Scientist: The target is a bacterial DUF2190 domain-containing protein: MTGTSAQGTKGFKAGGAIGARLFIKFGSADDSVVQGAAATDLLIGVSTDISADSGEPVDVHTDGIREIIYGGNVTRGAKLTSDASGKAITAAPAQGVNNQIGGIAMVSGVSGDIGLVKIAPSTMQGA

The starting design is an 80-residue minibinder: EDLMEEMMKQMLRLMRMLDPSDPEGREFSRILRRYDREYTERVARGEGLGPFSDAEVEEILRDMKEIERRHKARKRREGQ

This is the structural model for those sequences.
Amino acid sequence: MTGTSAQGTKGFKAGGAIGARLFIKFGSADDSVVQGAAATDLLIGVSTDISADSGEPVDVHTDGIREIIYGGNVTRGAKLTSDASGKAITAAPAQGVNNQIGGIAMVSGVSGDIGLVKIAPSTMQGA
Amino acid sequence: EDLMEEMMKQMLRLMRMLDPSDPEGREFSRILRRYDREYTERVARGEGLGPFSDAEVEEILRDMKEIERRHKARKRREGQ
């Protein structure tokens, strides 16, 4: 838990185990969410610093500047998408392929670092 | 050094250090919310991904360092 911006946090039901500080997508049920697992997943936000087991209530940050775990090398300003584990990686879509962006990197870092993302969903197509 | 990077690293430090229910945590939350709103508005106006001047970044960084100083001073008193 941190003293960050307080708006844009919403409660959901965990559709599987959800780790802390990872990209989140909607699950199969209307009120459920799961971790992001691919660069093509539509991302709705970032989990808090509290993990959840399947079926538990879970809070998801849907806006603001939030902590996130990097899954690779990230430069400030990079558009971030999800890797297989929900960690943030720099989007690099193949030509004509869309990646779903969760936000913009606010600080540089390497794989395993806790970094910062400005949550700003968008789509990025490879040139 | 890259002043913007230093400011963002300081934000990360405070996010991990401060309790939002404490005075310092509440003060930091207001700074972060104001920064986020202003950043968003400036980017929407086409000012790019780094719209803040060095003077603005220095001011924010100074405020955050003062919050950290006060937090550490309070924790030191509580440990005595």
């Amino acid at each position: 838990m941190t003293g960050t911006s307080a708006q844009g946090t919403k409660g959901f039901k965990a559709g599987g185990a959800i780790g802390a500080r990872l990209f989140i997508k909607f699950g199969s049920a209307d009120d459920s969410v799961v971790q992001g697992a691919a660069a093509t997943d539509l991302l709705i936000g970032v989990s808090t610093d509290i993990s959840a087991d399947s079926g538990e209530p879970v809070d998801v940050h849907t806006d603001g500047i939030r902590e996130i775990i990097y899954g690779g090398n990230v430069t400030r300003g990079a558009k971030l998408t999800s890797d297989a584990s929900g960690k943030a990686i720099t989007a690099a879509p193949a030509q004509g392929v869309n990646n779903q962006i969760g936000g913009i990197a606010m600080v540089s870092g390497v794989s395993g670092d806790i970094g910062l993302v400005k949550i700003a969903p968008s789509t990025m197509q490879g040139a | 050094e890259d002043l913007m990077e230093e400011m963002m690293k300081q934000m990360l430090r405070l996010m991990r250090m401060l309790d939002p229910s404490d005075p310092e945590g509440r003060e930091f939350s207001r700074i972060l919310r104001r920064y986020d709103r202003e950043y968003t508005e400036r980017v929407a106006r086409g000012e790019g991904l780094g719209p803040f001047s060095d003077a603005e970044v220095e001011e924010i960084l100074r405020d955050m360092k003062e919050i950290e100083r006060r937090h550490k001073a309070r924790k030191r008193r509580e440990g005595q």

Where do they meet?

Colleague: The binder's first two helices lie across a hydrophobic patch formed by the target's Ile65, Ile114 and Leu116, on strands, and Met106 and Val107, in a loop. The target also offers charged side chains there: Glu67, Arg76 and Lys118. None of these binders has been made or tested, so structures and outcomes alike are predictions.

Scientist: Take the start as our template, meaning the best design so far. K9W replaces Lys9 in helix 1, which rests against the target's Val107. Is this variant predicted to bind more strongly?

Colleague: No, it is predicted to bind far more weakly, and the template stays. No reliable bound arrangement emerges, so I can only suggest that tryptophan is too bulky where flexible lysine fits.

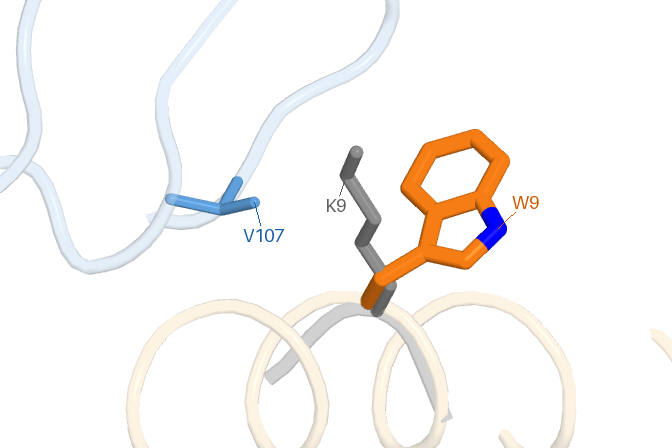
K9W is overlaid on the template's pose beside target Val107, with the old side chain gray, the new one orange and the target blue. Dashes in these pictures mark polar contacts in a single prediction; a bond that most other predictions lack is treated as absent in the text.

Scientist: G50D changes a binder loop glycine with no steady target contact. Does it strengthen, weaken or preserve binding?

Colleague: Strengthens it, by this estimate, and G50D joins the template. Asp50 forms a salt bridge with the target's Arg76, which already pairs with the binder's Asp2 and Glu5. The loop probably gains a polar anchor that glycine cannot supply.

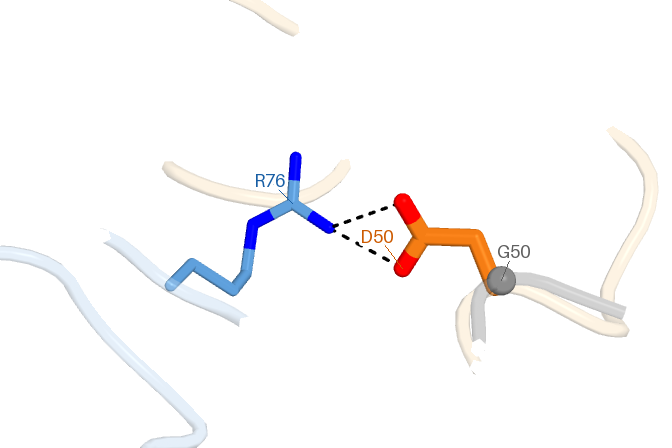
G50D is shown with target Arg76.

Scientist: Met8 in helix 1 lies against the target's Met106 and Val107. Is binding lost with M8I?

Colleague: Yes, predicted binding declines sharply, so Met8 stays. The variant has no convincing placement on the target. Isoleucine is also hydrophobic, but it is shorter and branches near the backbone, so methionine's reach and flexibility may be what counts.

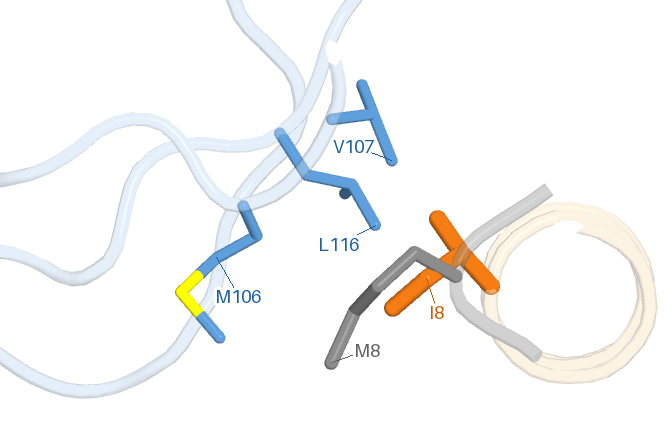
M8I is shown with target Met106, Val107 and Leu116.

Scientist: Met11, also in helix 1, only grazes the target's Leu116. Is M11F predicted to bind more strongly?

Colleague: No, it appears comparable in the prediction, and the template keeps Met11. Phe11 likewise just brushes Leu116, although the binder's Met8 now reaches that residue. Position 11 seems too peripheral for a ring to add much.

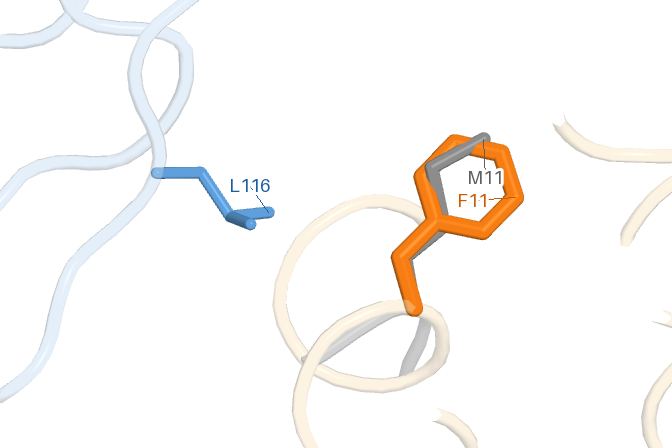
M11F is shown with target Leu116.

Scientist: Thr40 in helix 2 hydrogen-bonds to the target's Lys118. What is your best estimate for T40P?

Colleague: It greatly weakens predicted binding, so Thr40 remains. Pro40 hardly reaches Lys118, and the binder's Met15 and Leu32 leave the target's Ile65, though its Tyr35 gains target Met106. Proline lacks both the hydroxyl and a backbone amide hydrogen, so it probably distorts the helix as well as removing the bond.

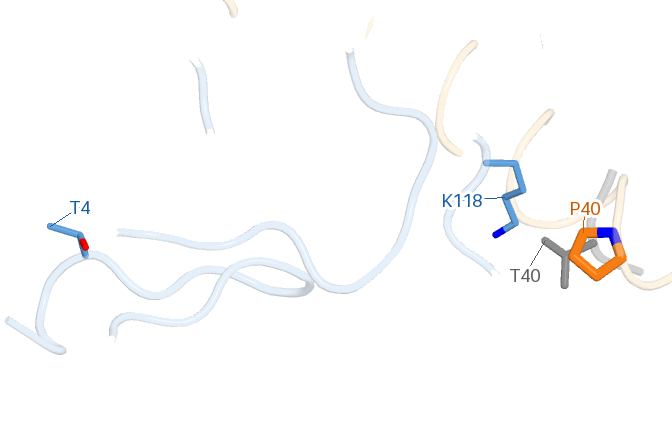
T40P is shown with target Thr4 and Lys118.

Scientist: The binder's Glu5, in helix 1, pairs with target Arg76 and hydrogen-bonds to target Ser108. Its Lys9 touches Val107, and its Asp36, in helix 2, meets target Gly64 and Ile65 and pairs with Lys118. Is binding lost with E5D/K9Y/D36Y?

Colleague: Yes, computed binding falls steeply, and none is kept. There is no dependable complex to inspect. A shorter acid at 5, a ring at 9 or the missing charge at 36 could each contribute, but this variant cannot separate them.

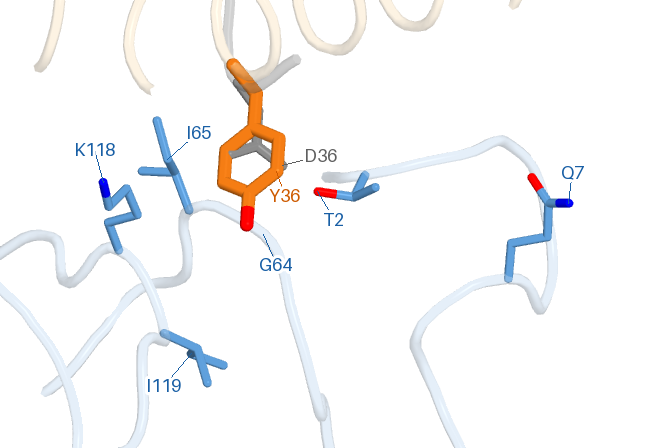
D36Y is shown with target Thr2, Gln7, Gly64, Ile65, Lys118 and Ile119.

Scientist: D36M alone replaces that same aspartate, the partner of the target's Lys118. Is it predicted to bind more strongly?

Colleague: No, it is expected to bind much more weakly, and Asp36 stays. Again the binder finds no trustworthy position. Methionine could in principle pack against the target's Ile65, but it cannot form the salt bridge, and its extra length may crowd the site.

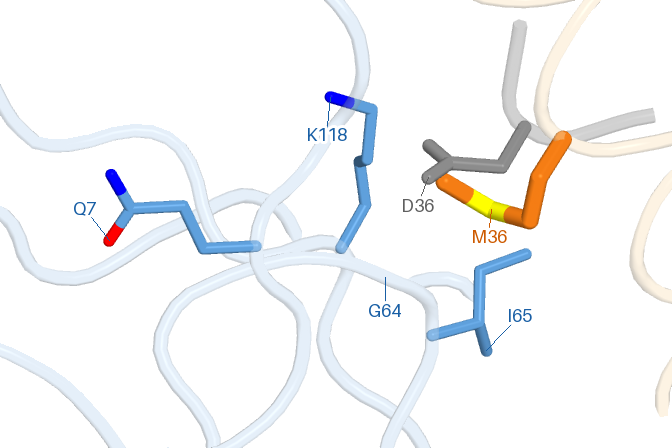
D36M is shown with target Gln7, Gly64, Ile65 and Lys118.

Scientist: Tyr39 in helix 2 leans on the target's Met106. Does Y39W strengthen, weaken or preserve binding?

Colleague: Strengthens it, by this estimate, and the template now carries Y39W/G50D. Trp39 spans the target's Ile104, Met106 and Lys118, while the binder's Met15 shifts from target Ile65 to Arg66. The binder's Arg16 loses a salt bridge to target Glu67, and its Thr40 loses the bond to Lys118. The larger ring's wider coverage apparently outweighs those losses.

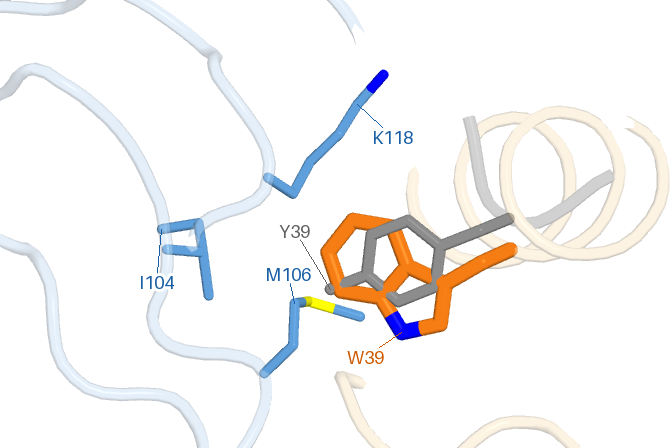
Y39W is shown with target Ile104, Met106 and Lys118.

Scientist: In helix 1, Glu6 has no steady target contact, and Arg16 sits near the target's like-charged Arg21. In helix 2, Tyr35 touches target Ile65. Is binding lost with E6R/R16L/Y35F?

Colleague: No, predicted binding improves, and all three mutations enter the template. Arg6 still makes no steady contact. Leu16 settles against the target's Glu67 and Ile114, Phe35 reaches Met106 as well as Ile65, and the binder's Lys9 regains its contact with Val107. Relief of charge repulsion and added hydrophobic packing are both plausible, but no single mutation can take the credit.

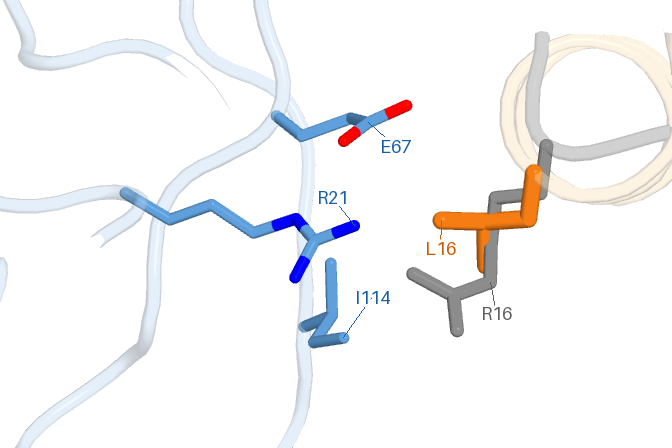
R16L is shown with target Arg21, Glu67 and Ile114.

Scientist: The binder's Glu5 pairs with target Arg76, lies against Val107 and Ser108, and hydrogen-bonds to that serine's backbone and side chain. Is E5L predicted to bind more strongly?

Colleague: No, the prediction is far weaker binding, so Glu5 stays. Leu5 retains only the Val107 contact, and the binder's Leu49 comes away from target Gly77. Leucine has no carboxylate, so losing the salt bridge and hydrogen bonds is the likely cost.

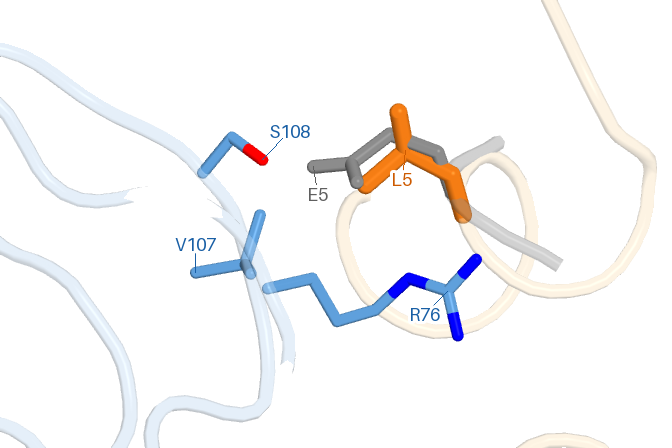
E5L is shown with target Arg76, Val107 and Ser108.

Scientist: In this template, Asp36 touches the target's Ile65 and still pairs with its Lys118. What is your estimate for D36P?

Colleague: It weakens predicted binding and is not adopted. Pro36 sits against target Gly64, Ile65 and Lys118 without a salt bridge. The binder's Leu32 loses Ile65, and its Phe35 loses Met106. The missing charge and a strained helix probably both matter. The drop is milder than methionine's on an earlier template, perhaps because proline is compact.

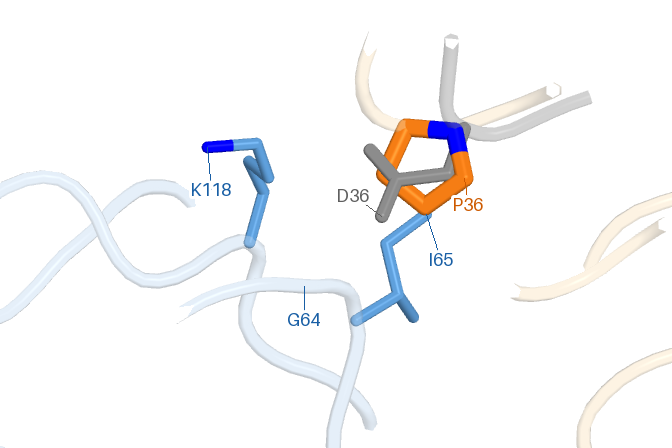
D36P is shown with target Gly64, Ile65 and Lys118.

Scientist: E5I replaces the binder glutamate that engages target Arg76, Val107 and Ser108. Is binding lost?

Colleague: Yes, modelled binding declines greatly, and the template is unchanged. Ile5 merely rests against Arg76. The binder's Met4, Lys9 and Trp39 also lose target Arg76, Val107 and Ile104, respectively. As with leucine, nonpolar contact seems a poor substitute for glutamate's polar bonds.

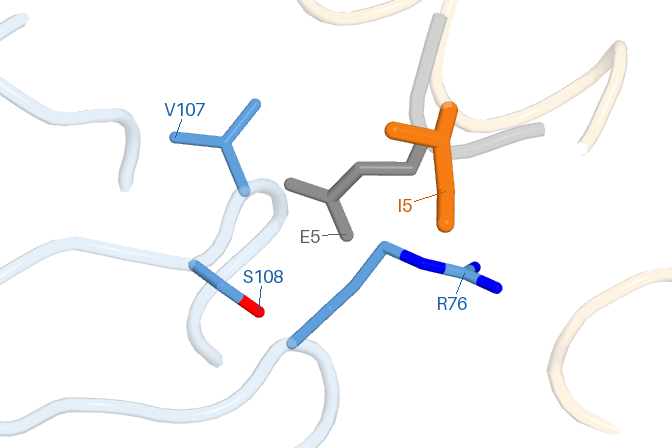
E5I is shown with target Arg76, Val107 and Ser108.

Scientist: E5M/L12F/L16M changes that glutamate and two helix 1 leucines. Leu12 lies on the target's Ile114 and Leu116, and Leu16 on its Glu67 and Ile114. Is this variant predicted to bind more strongly?

Colleague: No, it is predicted to bind far more weakly, and nothing carries forward. No credible docked arrangement emerges. Losing Glu5 could be enough, given the single mutations there, so the effects at 12 and 16 remain unclear.

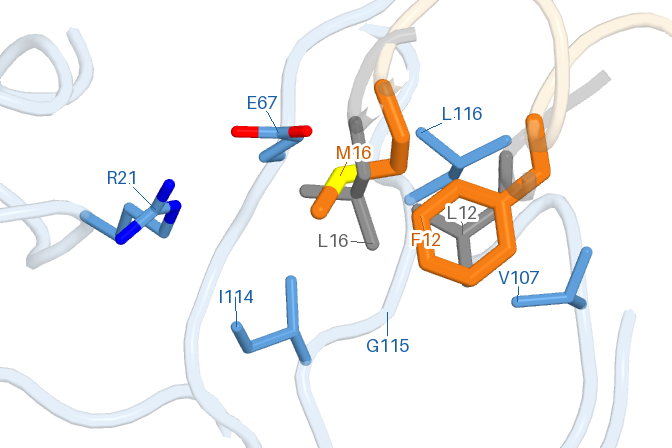
L12F/L16M is shown with target Arg21, Glu67, Val107, Ile114, Gly115 and Leu116.

Scientist: Asp50 in the binder's loop forms a salt bridge with target Arg76. Does D50N strengthen, weaken or preserve binding?

Colleague: Preserves it, by this estimate, and the template keeps Asp50. Asn50 hydrogen-bonds to Arg76 instead, which suggests that a neutral polar partner is sufficient here.

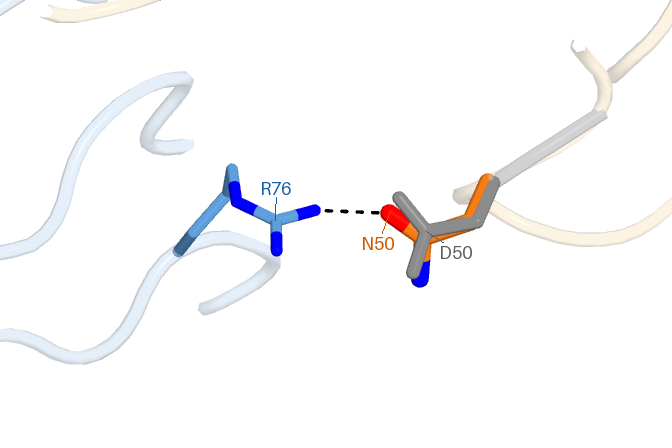
D50N is shown with target Arg76.

Scientist: E5Y/L12V/L16K replaces the binder's Glu5, at target Arg76 and Ser108, and the leucines that together cover target Glu67, Ile114 and Leu116. Is binding lost?

Colleague: Yes, expected binding drops heavily, so the template stands. The binder's placement is too uncertain to read contacts from. Beyond the loss of Glu5, valine may fall short of the hydrophobic patch and lysine may restore repulsion with target Arg21, but neither effect is isolated.

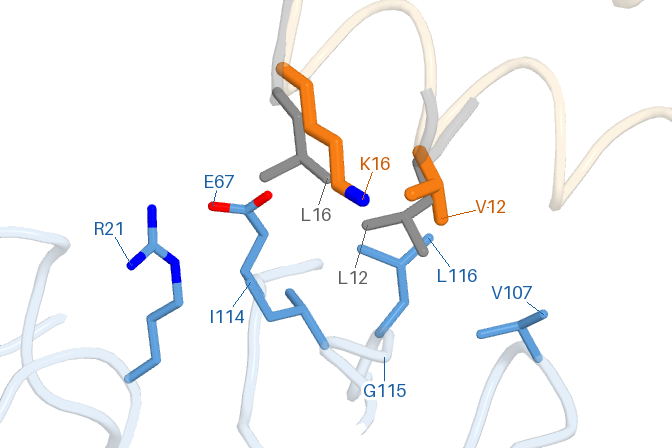
L12V/L16K is shown with target Arg21, Glu67, Val107, Ile114, Gly115 and Leu116.

Scientist: D50T puts threonine in place of the loop aspartate paired with target Arg76. Is it predicted to bind more strongly?

Colleague: No, computed binding is comparable, and Asp50 stays. Thr50 also hydrogen-bonds to Arg76. With aspartate, asparagine and threonine faring alike, the gain over glycine probably reflects a polar contact more than a charge.

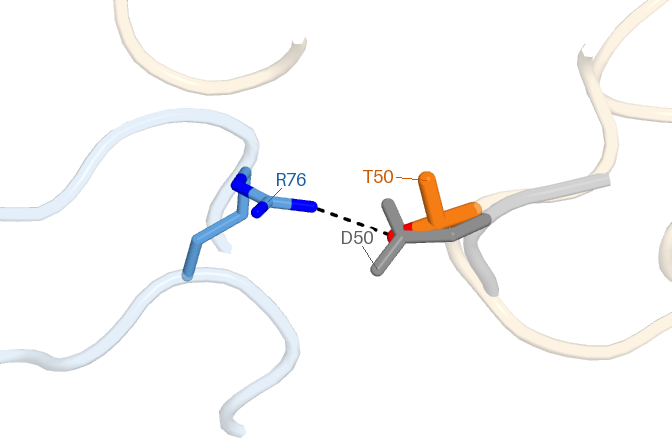
D50T is shown with target Arg76.

Scientist: The binder's Leu16 touches target Glu67 and Ile114. What is your estimate for L16M alone?

Colleague: It preserves predicted binding, and the template retains Leu16. Met16 keeps the Ile114 contact without Glu67, so hydrophobic contact with Ile114 may be the useful part. This also makes L16M an unlikely cause of the decline with E5M/L12F/L16M.

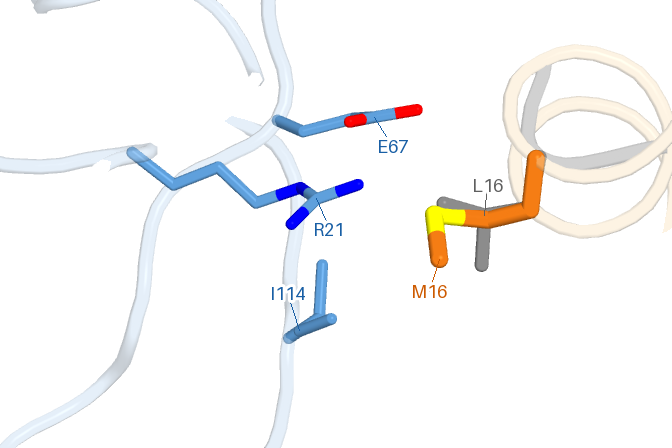
L16M is shown with target Arg21, Glu67 and Ile114.

Scientist: Which design comes out best overall?

Colleague: The one carrying E6R/R16L/Y35F/Y39W/G50D: EDLMERMMKQMLRLMLMLDPSDPEGREFSRILRRFDREWTERVARGEGLDPFSDAEVEEILRDMKEIERRHKARKRREGQ

It is predicted to bind far better than the start, with a confidently modelled interface that again includes the hydrogen bond from its Thr40 to target Lys118.

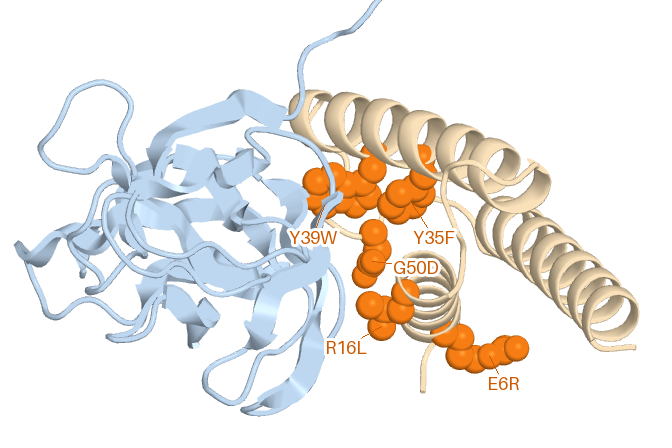
The final complex has the target in pale blue, the binder in pale orange and the E6R/R16L/Y35F/Y39W/G50D side chains as orange spheres.

Scientist: What does this target want from a binder?

Colleague: The predictions favor a well-fitted hydrophobic face held by polar anchors. On the binder, that means Glu5 for the target's Arg76 and Ser108, Asp36 and Thr40 for its Lys118, and a small polar residue at 50, charged or neutral, for Arg76.

For packing, they favor the binder's flexible Met8 and Lys9 by the target's Val107, and its broad Trp39 over Ile104 and Met106. Leucine or methionine at binder position 16 suits target Ile114. The binder's Leu12 and Phe35 extend that face, though neither is varied alone, while a ring at 11 adds little.

They disfavor nonpolar replacements for the acids at 5 and 36, isoleucine at 8, tryptophan at 9, and proline at 36 or 40 in helix 2.